Designing a minibinder against dihydrofolate reductase

The target is dihydrofolate reductase from Bacillota.

Target sequence: MEAIVAVYSDWGIGSGGTQPVVLKADRAHFKELTDGAAVIVGRKTLGDFPGGRPLKGRHNIVVTRQDIEVAGAQVAHSTGEALALAAEYERCLVIGGASVYRQFMPYLDTVHVTKIDLTPQSDSYFENLDSSPDWDRIDEECWQSEGDIRYCFVTYKRRA

Starting binder: QRYGKHFDKILQVIRERYPKNPKIKRVLKKVDRLGKIAYKSEKLRRAYRKAMKKVFLELDKLEQ

Here is the predicted structure of the unmutated complex.
């Protein structure tokens, strides 16, 4: 199972509903990596999507404790339910938010990280994979710029 | 050929995460046994799917 995440220099991933930076290159990277795949997303993060709707071109698995239905998505109320749904697909990526990344971290073997060279205030964080004994960098693109913002795509693999 | 092979990665993660848990060990052993023979009948395929659901139920209890 994989994850995809954009992090700031402190591994911050945002502050409730705040979008301090939107990179066109990161949106394209996200679409390319998730297109045709299953995606595991928290209900709160889904609410931040355009129109509060599931992502087109992906199989959306919404994780929530609430007894709700989400049009255009499958709903899971537990880790076990989400894993059962995800196992029906050849590719599955966890796409957030912070609590969902933590919930599925044990099942991840690959993490696609966009590193953004900024440090806005964040209230949510992804685990620092650079300081983790469990993760190796297996691929790293050169640092690039979009306007004044520097970013880098990095892939981490769980250490055997 | 194993029935339900597309679950194998997730089951291996669960096995490694809870290597000494007796309930997880028991249900994983049942899934492994049924996976070898479930191709033989629909009754065995139903038994496999039931054992799989039990694995995820036990996982949920541990991850409360």
């Amino acid at each position: 199972m994989e994850a995809i995440v954009a992090v700031y220099s402190d591994w911050g991933i945002g502050s409730g509903g705040t979008q301090p930076v939107v990179l066109k290159a990161d949106r394209a990277h996200f679409k390319e990596l998730t297109d045709g795949a299953a995606v595991i997303v928290g209900r709160k993060t889904l609410g931040d999507f355009p129109g509060g709707r599931p992502l087109k071109g992906r199989h959306n698995i919404v994780v929530t404790r609430q007894d709700i239905e989400v049009a255009g998505a499958q709903v899971a109320h537990s880790t076990g339910e989400a894993l059962a749904l995800a196992a029906e697909y050849e590719r599955c990526l966890v796409i957030g938010g912070a609590s969902v990344y933590r919930q599925f971290m044990p099942y991840l073997d690959t993490v696609h990280v966009t590193k953004i060279d900024l440090t806005p205030q964040s209230d949510s964080y992804f685990e620092n994979l650079d300081s983790s004994p469990d993760w190796d960098r297996i691929d790293e693109e050169c640092w690039q710029s979009e306007g004044d913002i520097r970013y880098c795509f990095v892939t981490y693999k769980r250490r055997a | 050929q194993r029935y339900g092979k597309h679950f194998d990665k997730i089951l291996q993660v669960i096995r490694e995460r809870y290597p000494k848990n007796p309930k997880i060990k028991r249900v994983l052993k049942k899934v492994d046994r049924l996976g070898k023979i479930a191709y033989k009948s629909e009754k065995l395929r139903r038994a496999y799917r039931k054992a799989m659901k039990k694995v995820f139920l036990e996982l949920d209890k541990l991850e409360q």

Every structure and binding outcome here is a computed prediction, with no experimental measurement behind it.

What does H6G do in the binder's N-terminal loop?

Prediction: Affinity is expected to stay about the same, and the starting design is retained. H6 has no stable partner, and glycine only grazes target M1. Binder K53 gains a contact with target A84, without evident benefit.

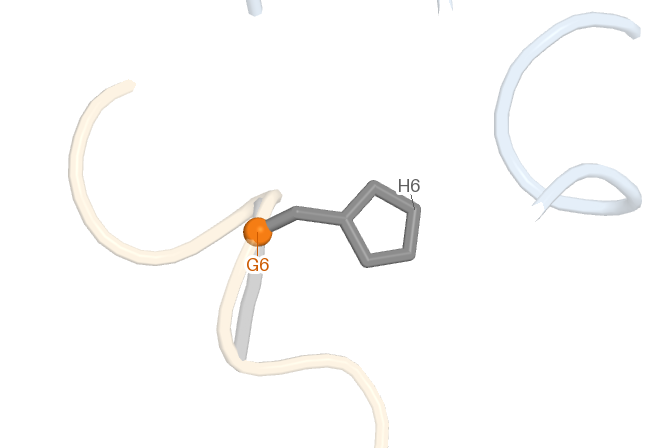
H6G, with the old binder overlaid on the new pose and no target residue near enough to draw; close-ups show old side chains in gray, new ones in orange and target residues in blue. Throughout, dashed lines are the polar contacts of just the one model drawn; the text follows the consensus of the predictions, so the two can differ.

How does K9R/F56I, in helices 1 and 3, affect the binder?

Prediction: The pair is expected to enhance affinity greatly, and both edits are carried forward. K9 only brushes target D109, whereas arginine hydrogen-bonds to the backbone of target P106 and lies against Y107, D109 and R158. Its long, hydrogen-bonding side chain may suit this patch despite the nearby positive charge of target R158. I56 covers target G80, L83 and A84, as F56 does. Elsewhere, binder Y3 gains a hydrogen bond to target E90, and binder K53 and L57 reach target A84. Neither edit can be credited alone.

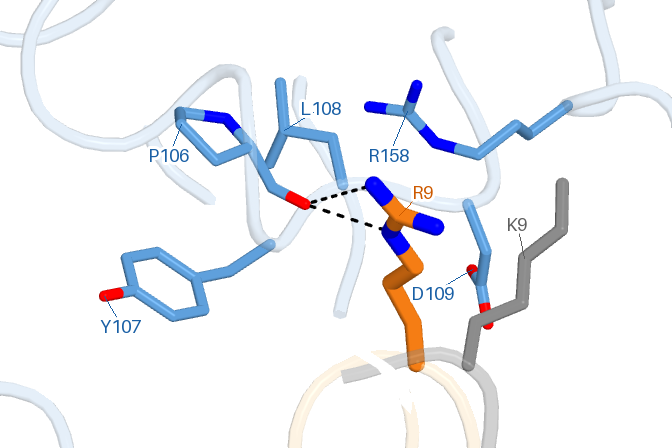
K9R beside target P106, Y107, L108, D109 and R158, with the old binder overlaid on the new pose.

What follows from R17I/D60S, also in helices 1 and 3?

Prediction: This is computed to be strongly unfavorable against the best design so far. Isoleucine cannot make the hydrogen bond from R17 to target Y107. Serine gives up the bond from D60 to target S78 and scarcely reaches G80. Either loss could contribute, and the trial does not separate them.

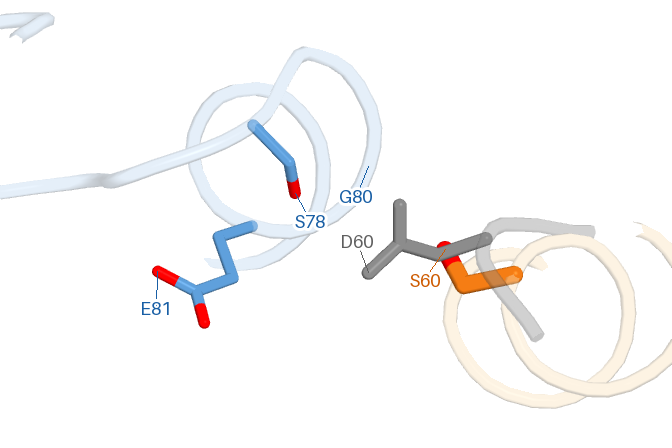
D60S with target S78, G80 and E81.

What about Y3R/R17M, in the loop and helix 1?

Prediction: A large reduction in affinity is expected, and the edits are dropped. In the best design so far, Y3 hydrogen-bonds to target E90 and binder R17 to target Y107. The variant cannot be placed reliably, so its contacts are unknown. Methionine lacks arginine's hydrogen-bond donors, which may be part of the cost.

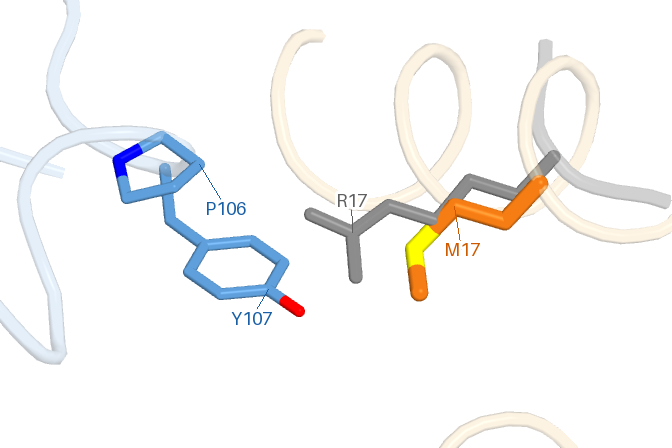
R17M with target P106 and Y107.

How does helix 1 respond to I10H/V13A?

Prediction: The combination is computed to be highly unfavorable and is not kept. I10 and V13 both rest against target Y107, and no dependable bound arrangement emerges once they are replaced. A more polar histidine and a smaller alanine plausibly leave the tyrosine ring with too little nonpolar surface to lie on.

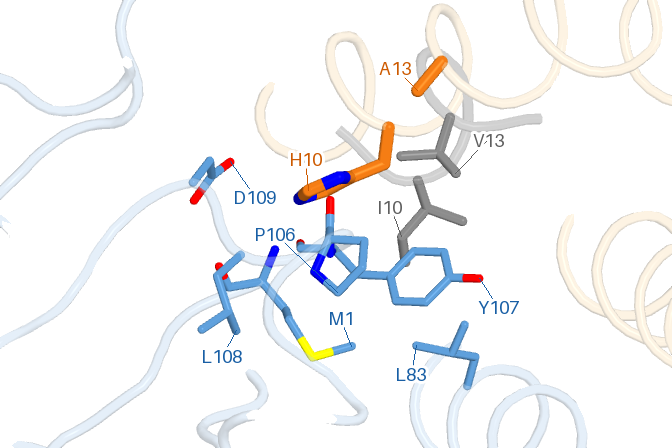
I10H/V13A overlaid on the earlier design's pose, with target M1, L83, P106, Y107, L108 and D109.

What is the effect of R9K/L57E, in helices 1 and 3?

Prediction: These edits are expected to reduce affinity sharply, so R9 and L57 stay. The binding mode becomes uncertain. Lysine may fail to reproduce the arginine's bond to the backbone of target P106, while glutamate puts a charge where leucine meets the methyl group of target A84. The starting design forms a modelled interface with K9, so lysine need not be the whole explanation.

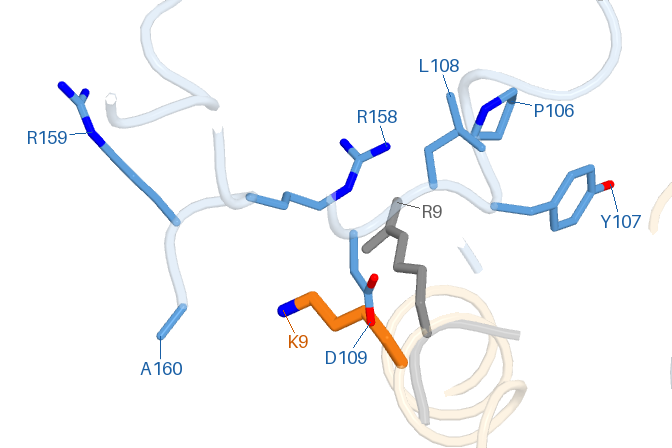
R9K with target P106, Y107, L108, D109, R158, R159 and A160.

What happens when the loop carries Y3R/F7I?

Prediction: The computed effect is very unfavorable, and the pair is set aside. Beforehand, Y3 bonds to target E90 and binder F7 sits on target A87; afterward, the complex is too uncertain to interpret. Both variants containing Y3R fare badly, which casts suspicion on it even though arginine might seem a natural partner for glutamate. Neither trial isolates it.

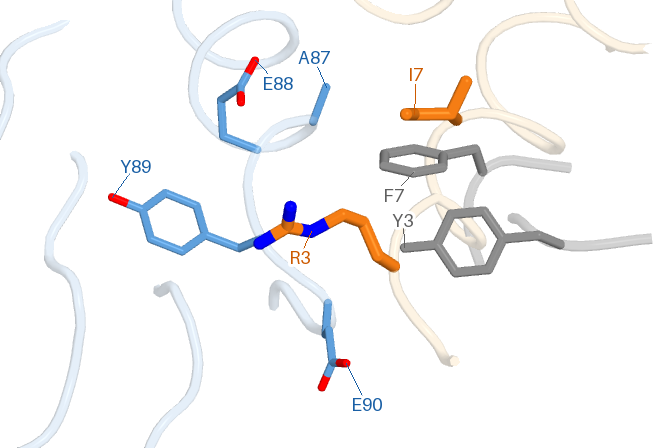
Y3R/F7I with target A87, E88, Y89 and E90.

What does the loop edit F7N do alone?

Prediction: Little change in affinity is expected, and F7 remains. Asparagine still touches target A87, and binder H6 gains hydrogen bonds to the backbone of target A87 and Y89. These may offset losses that include the bond from binder Y3 to target E90 and the contact of binder I10 with target Y107. An aromatic ring at position 7 appears dispensable here.

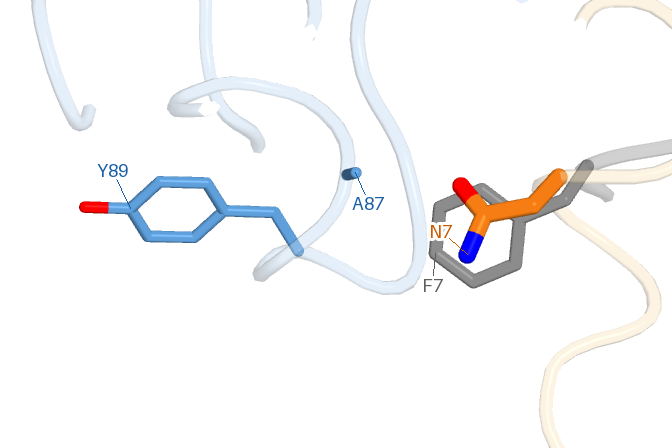
F7N with target A87 and Y89.

How does K53Y/D60R fare in helix 3?

Prediction: It is expected to reduce affinity substantially and is discarded. Tyrosine keeps the contact of K53 with target A84 but loses its salt bridge to target E88. R60 lies against target G80 and E81 without the aspartate's bond to S78. Binder R49 and L57 also lose touch with target E88 and A84, respectively, suggesting that the bulkier pair seats the helix less well.

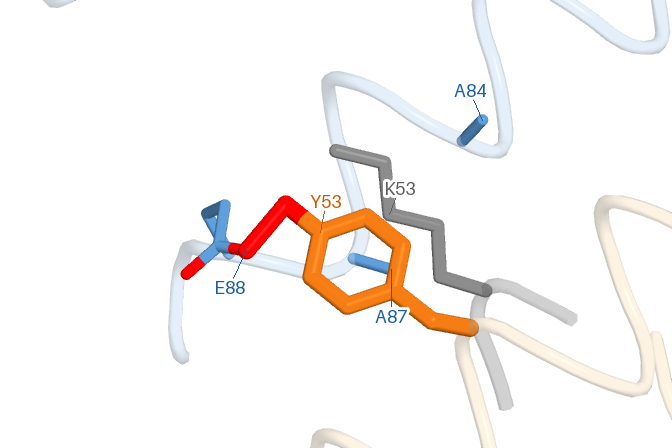
K53Y with target A84, A87 and E88.

What comes of R9Y/I10W, at neighboring positions in helix 1?

Prediction: The pair is computed to be markedly unfavorable and is not adopted. R9 bonds to the backbone of target P106, and both original residues contact target Y107. The variant has no trustworthy placement. Large aromatic rings may crowd this patch, and losing the arginine may add to the penalty.

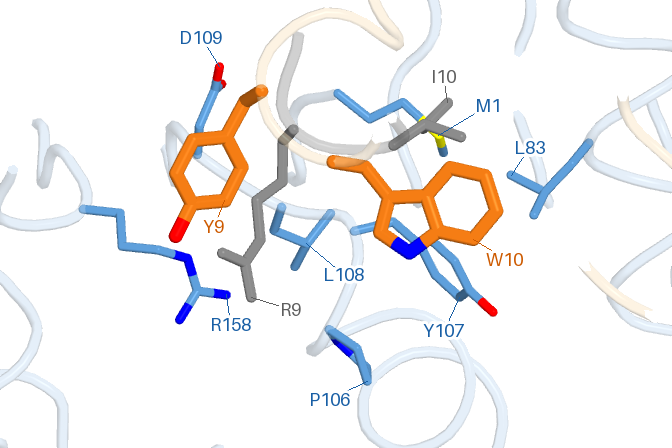
R9Y/I10W with target M1, L83, P106, Y107, L108, D109 and R158.

And if helix 3 carries K53L/D60G?

Prediction: The computed effect is roughly neutral, leaving the best design so far unchanged. Leucine holds the contact with target A84 without the salt bridge to E88, and glycine has no lasting partner. Meanwhile, binder H6 forms a backbone hydrogen bond with target M1 and touches E2, which may compensate. Neither the salt bridge nor the bond to target S78 seems essential, so their absence does not fully explain the earlier penalties.

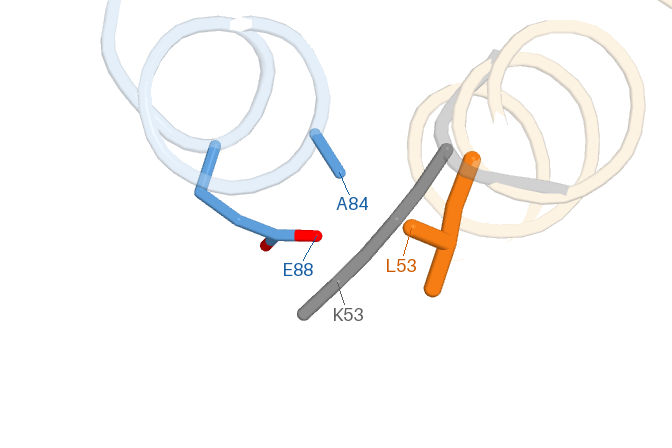
K53L with target A84 and E88.

What does H6E do in the loop?

Prediction: This edit is expected to enhance affinity and joins the best design so far. H6 leans on target E90. E6 instead pairs its backbone with that of target M1, hydrogen-bonds to the backbone of target C92, and contacts E2 and R91. Binder F7 also gains contacts with target M1, A86 and Y89. A carboxylate is a good acceptor for backbone amides, and fastening the loop to these target strands apparently outweighs the nearby negative charge of target E2.

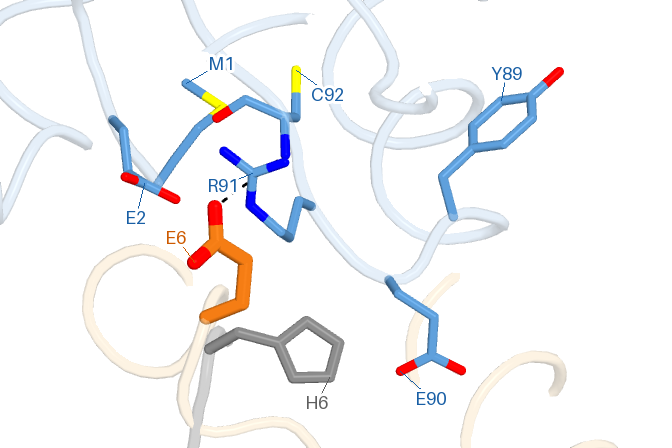
H6E with target M1, E2, Y89, E90, R91 and C92.

What results from E6H/I37K, in the loop and helix 2?

Prediction: Affinity is expected to be greatly reduced, so E6 and I37 are retained. Histidine preserves the backbone pairing with target M1 but bonds to the backbone of E90 rather than C92. Binder F7 loses its contacts with target M1, Y89 and C92. Undoing H6E probably accounts for some of the loss. Neither I37 nor K37 engages the target consistently, so the contacts do not explain any added cost there.

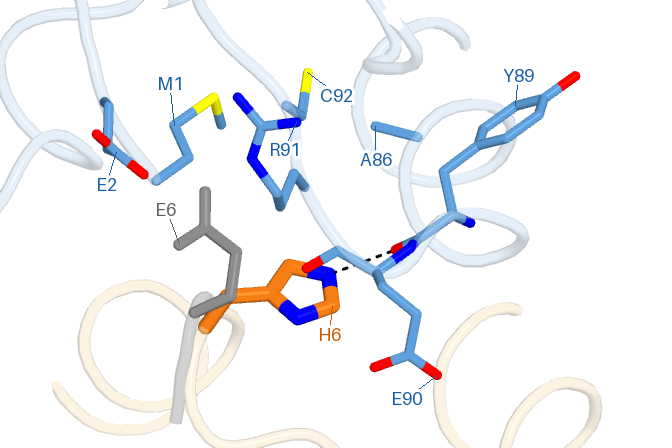
E6H with target M1, E2, A86, Y89, E90, R91 and C92.

How does the binder take Y3Q/D60P, near its two ends?

Prediction: The result is computed to be strongly unfavorable, and neither edit is kept. Glutamine loses the tyrosine's bond to target E90, and proline touches target T79 and G80 without bonding to S78. The binder shifts, with its E6 trading backbone pairing at target M1 for pairing at Y89. Proline may distort helix 3, though its effect cannot be separated from that of Y3Q.

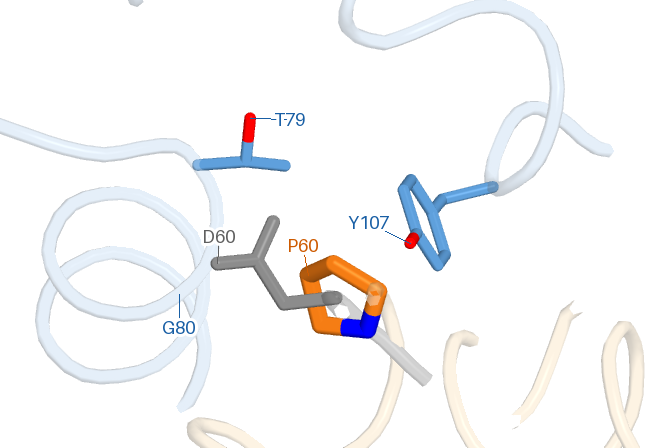
D60P beside target T79, G80 and Y107, with the old binder overlaid on the new pose.

What does M52L do in helix 3?

Prediction: It is expected to reduce affinity, and M52 stays. Leucine settles against target A87, which methionine only skims, and binder K53 gains packing against target E88. However, binder Y3 loses its bond to target E90, and binder E6 moves off target E2. The branched side chain may make closer local contact at the expense of the loop's fit.

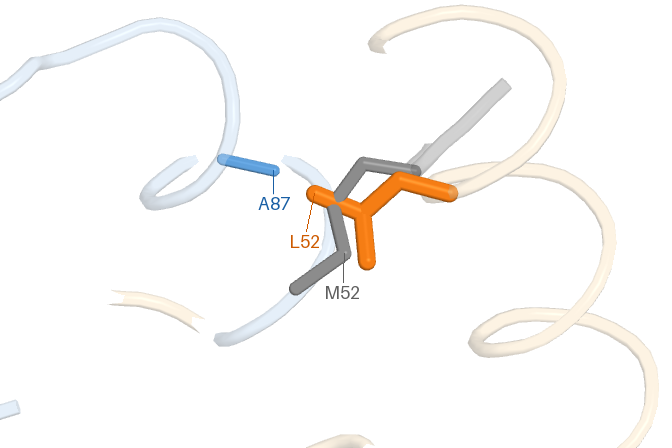
M52L with target A87.

What is the effect of I10V/L59M, in helices 1 and 3?

Prediction: The pair is computed to be favorable, and both edits are kept. The smaller valine preserves the contacts of I10 with target L83 and Y107. Methionine lies against target Y107, which L59 hardly reaches. Binder E6 also gains contact with target E90, while binder F7 leaves target Y89. A compact valine and a flexible methionine may fit around the tyrosine better together, but their separate contributions are unknown.

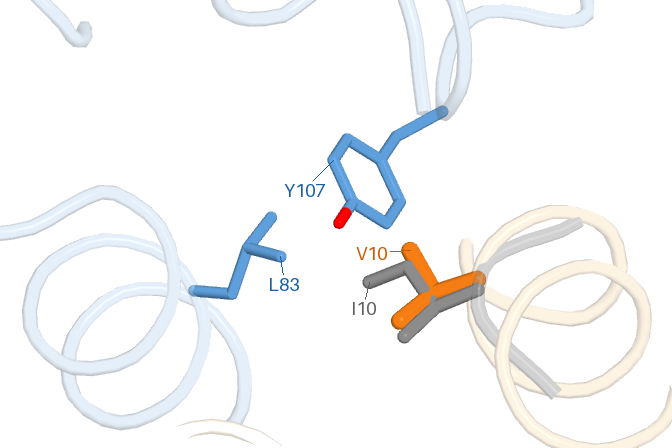
I10V with target L83 and Y107.

Which design ranks highest overall?

The best design carries H6E/K9R/I10V/F56I/L59M and is expected to have greatly enhanced affinity relative to the start, with a confidently modelled interface.

Final sequence: QRYGKEFDRVLQVIRERYPKNPKIKRVLKKVDRLGKIAYKSEKLRRAYRKAMKKVILEMDKLEQ

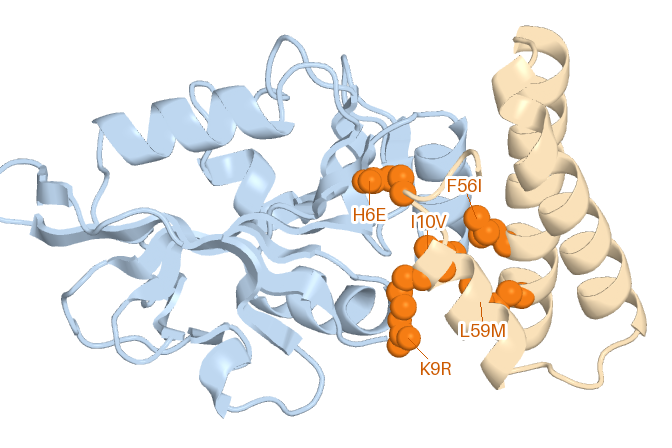
The whole final complex, with the target in pale blue, the binder in pale orange and side chains that differ from the start as orange spheres.

What does this target want from a binder?

The predictions favor modestly sized nonpolar side chains around target Y107, supplied by binder V10, V13 and M59. Arginines flank them, with binder R9 bonding to the backbone of target P106 and binder R17 to target Y107. The target helix bearing G80, L83 and A84 suits aliphatic partners such as binder I56 and L57. In the binder's loop, glutamate is favored at position 6, where it engages the backbone of target M1 and C92; this is the only gain traced to a single edit.

The predictions tolerate F7N and K53L/D60G, so the ring at position 7 and the polar links to target E88 and S78 appear replaceable. They disfavor M52L. With less certainty, because the edits come in pairs, they also argue against arginine at binder position 3, aromatic bulk at 9 and 10, alanine at 13, removal of R9 or R17, negative charge at 57, bulky replacements at 53 and 60, and proline at 60.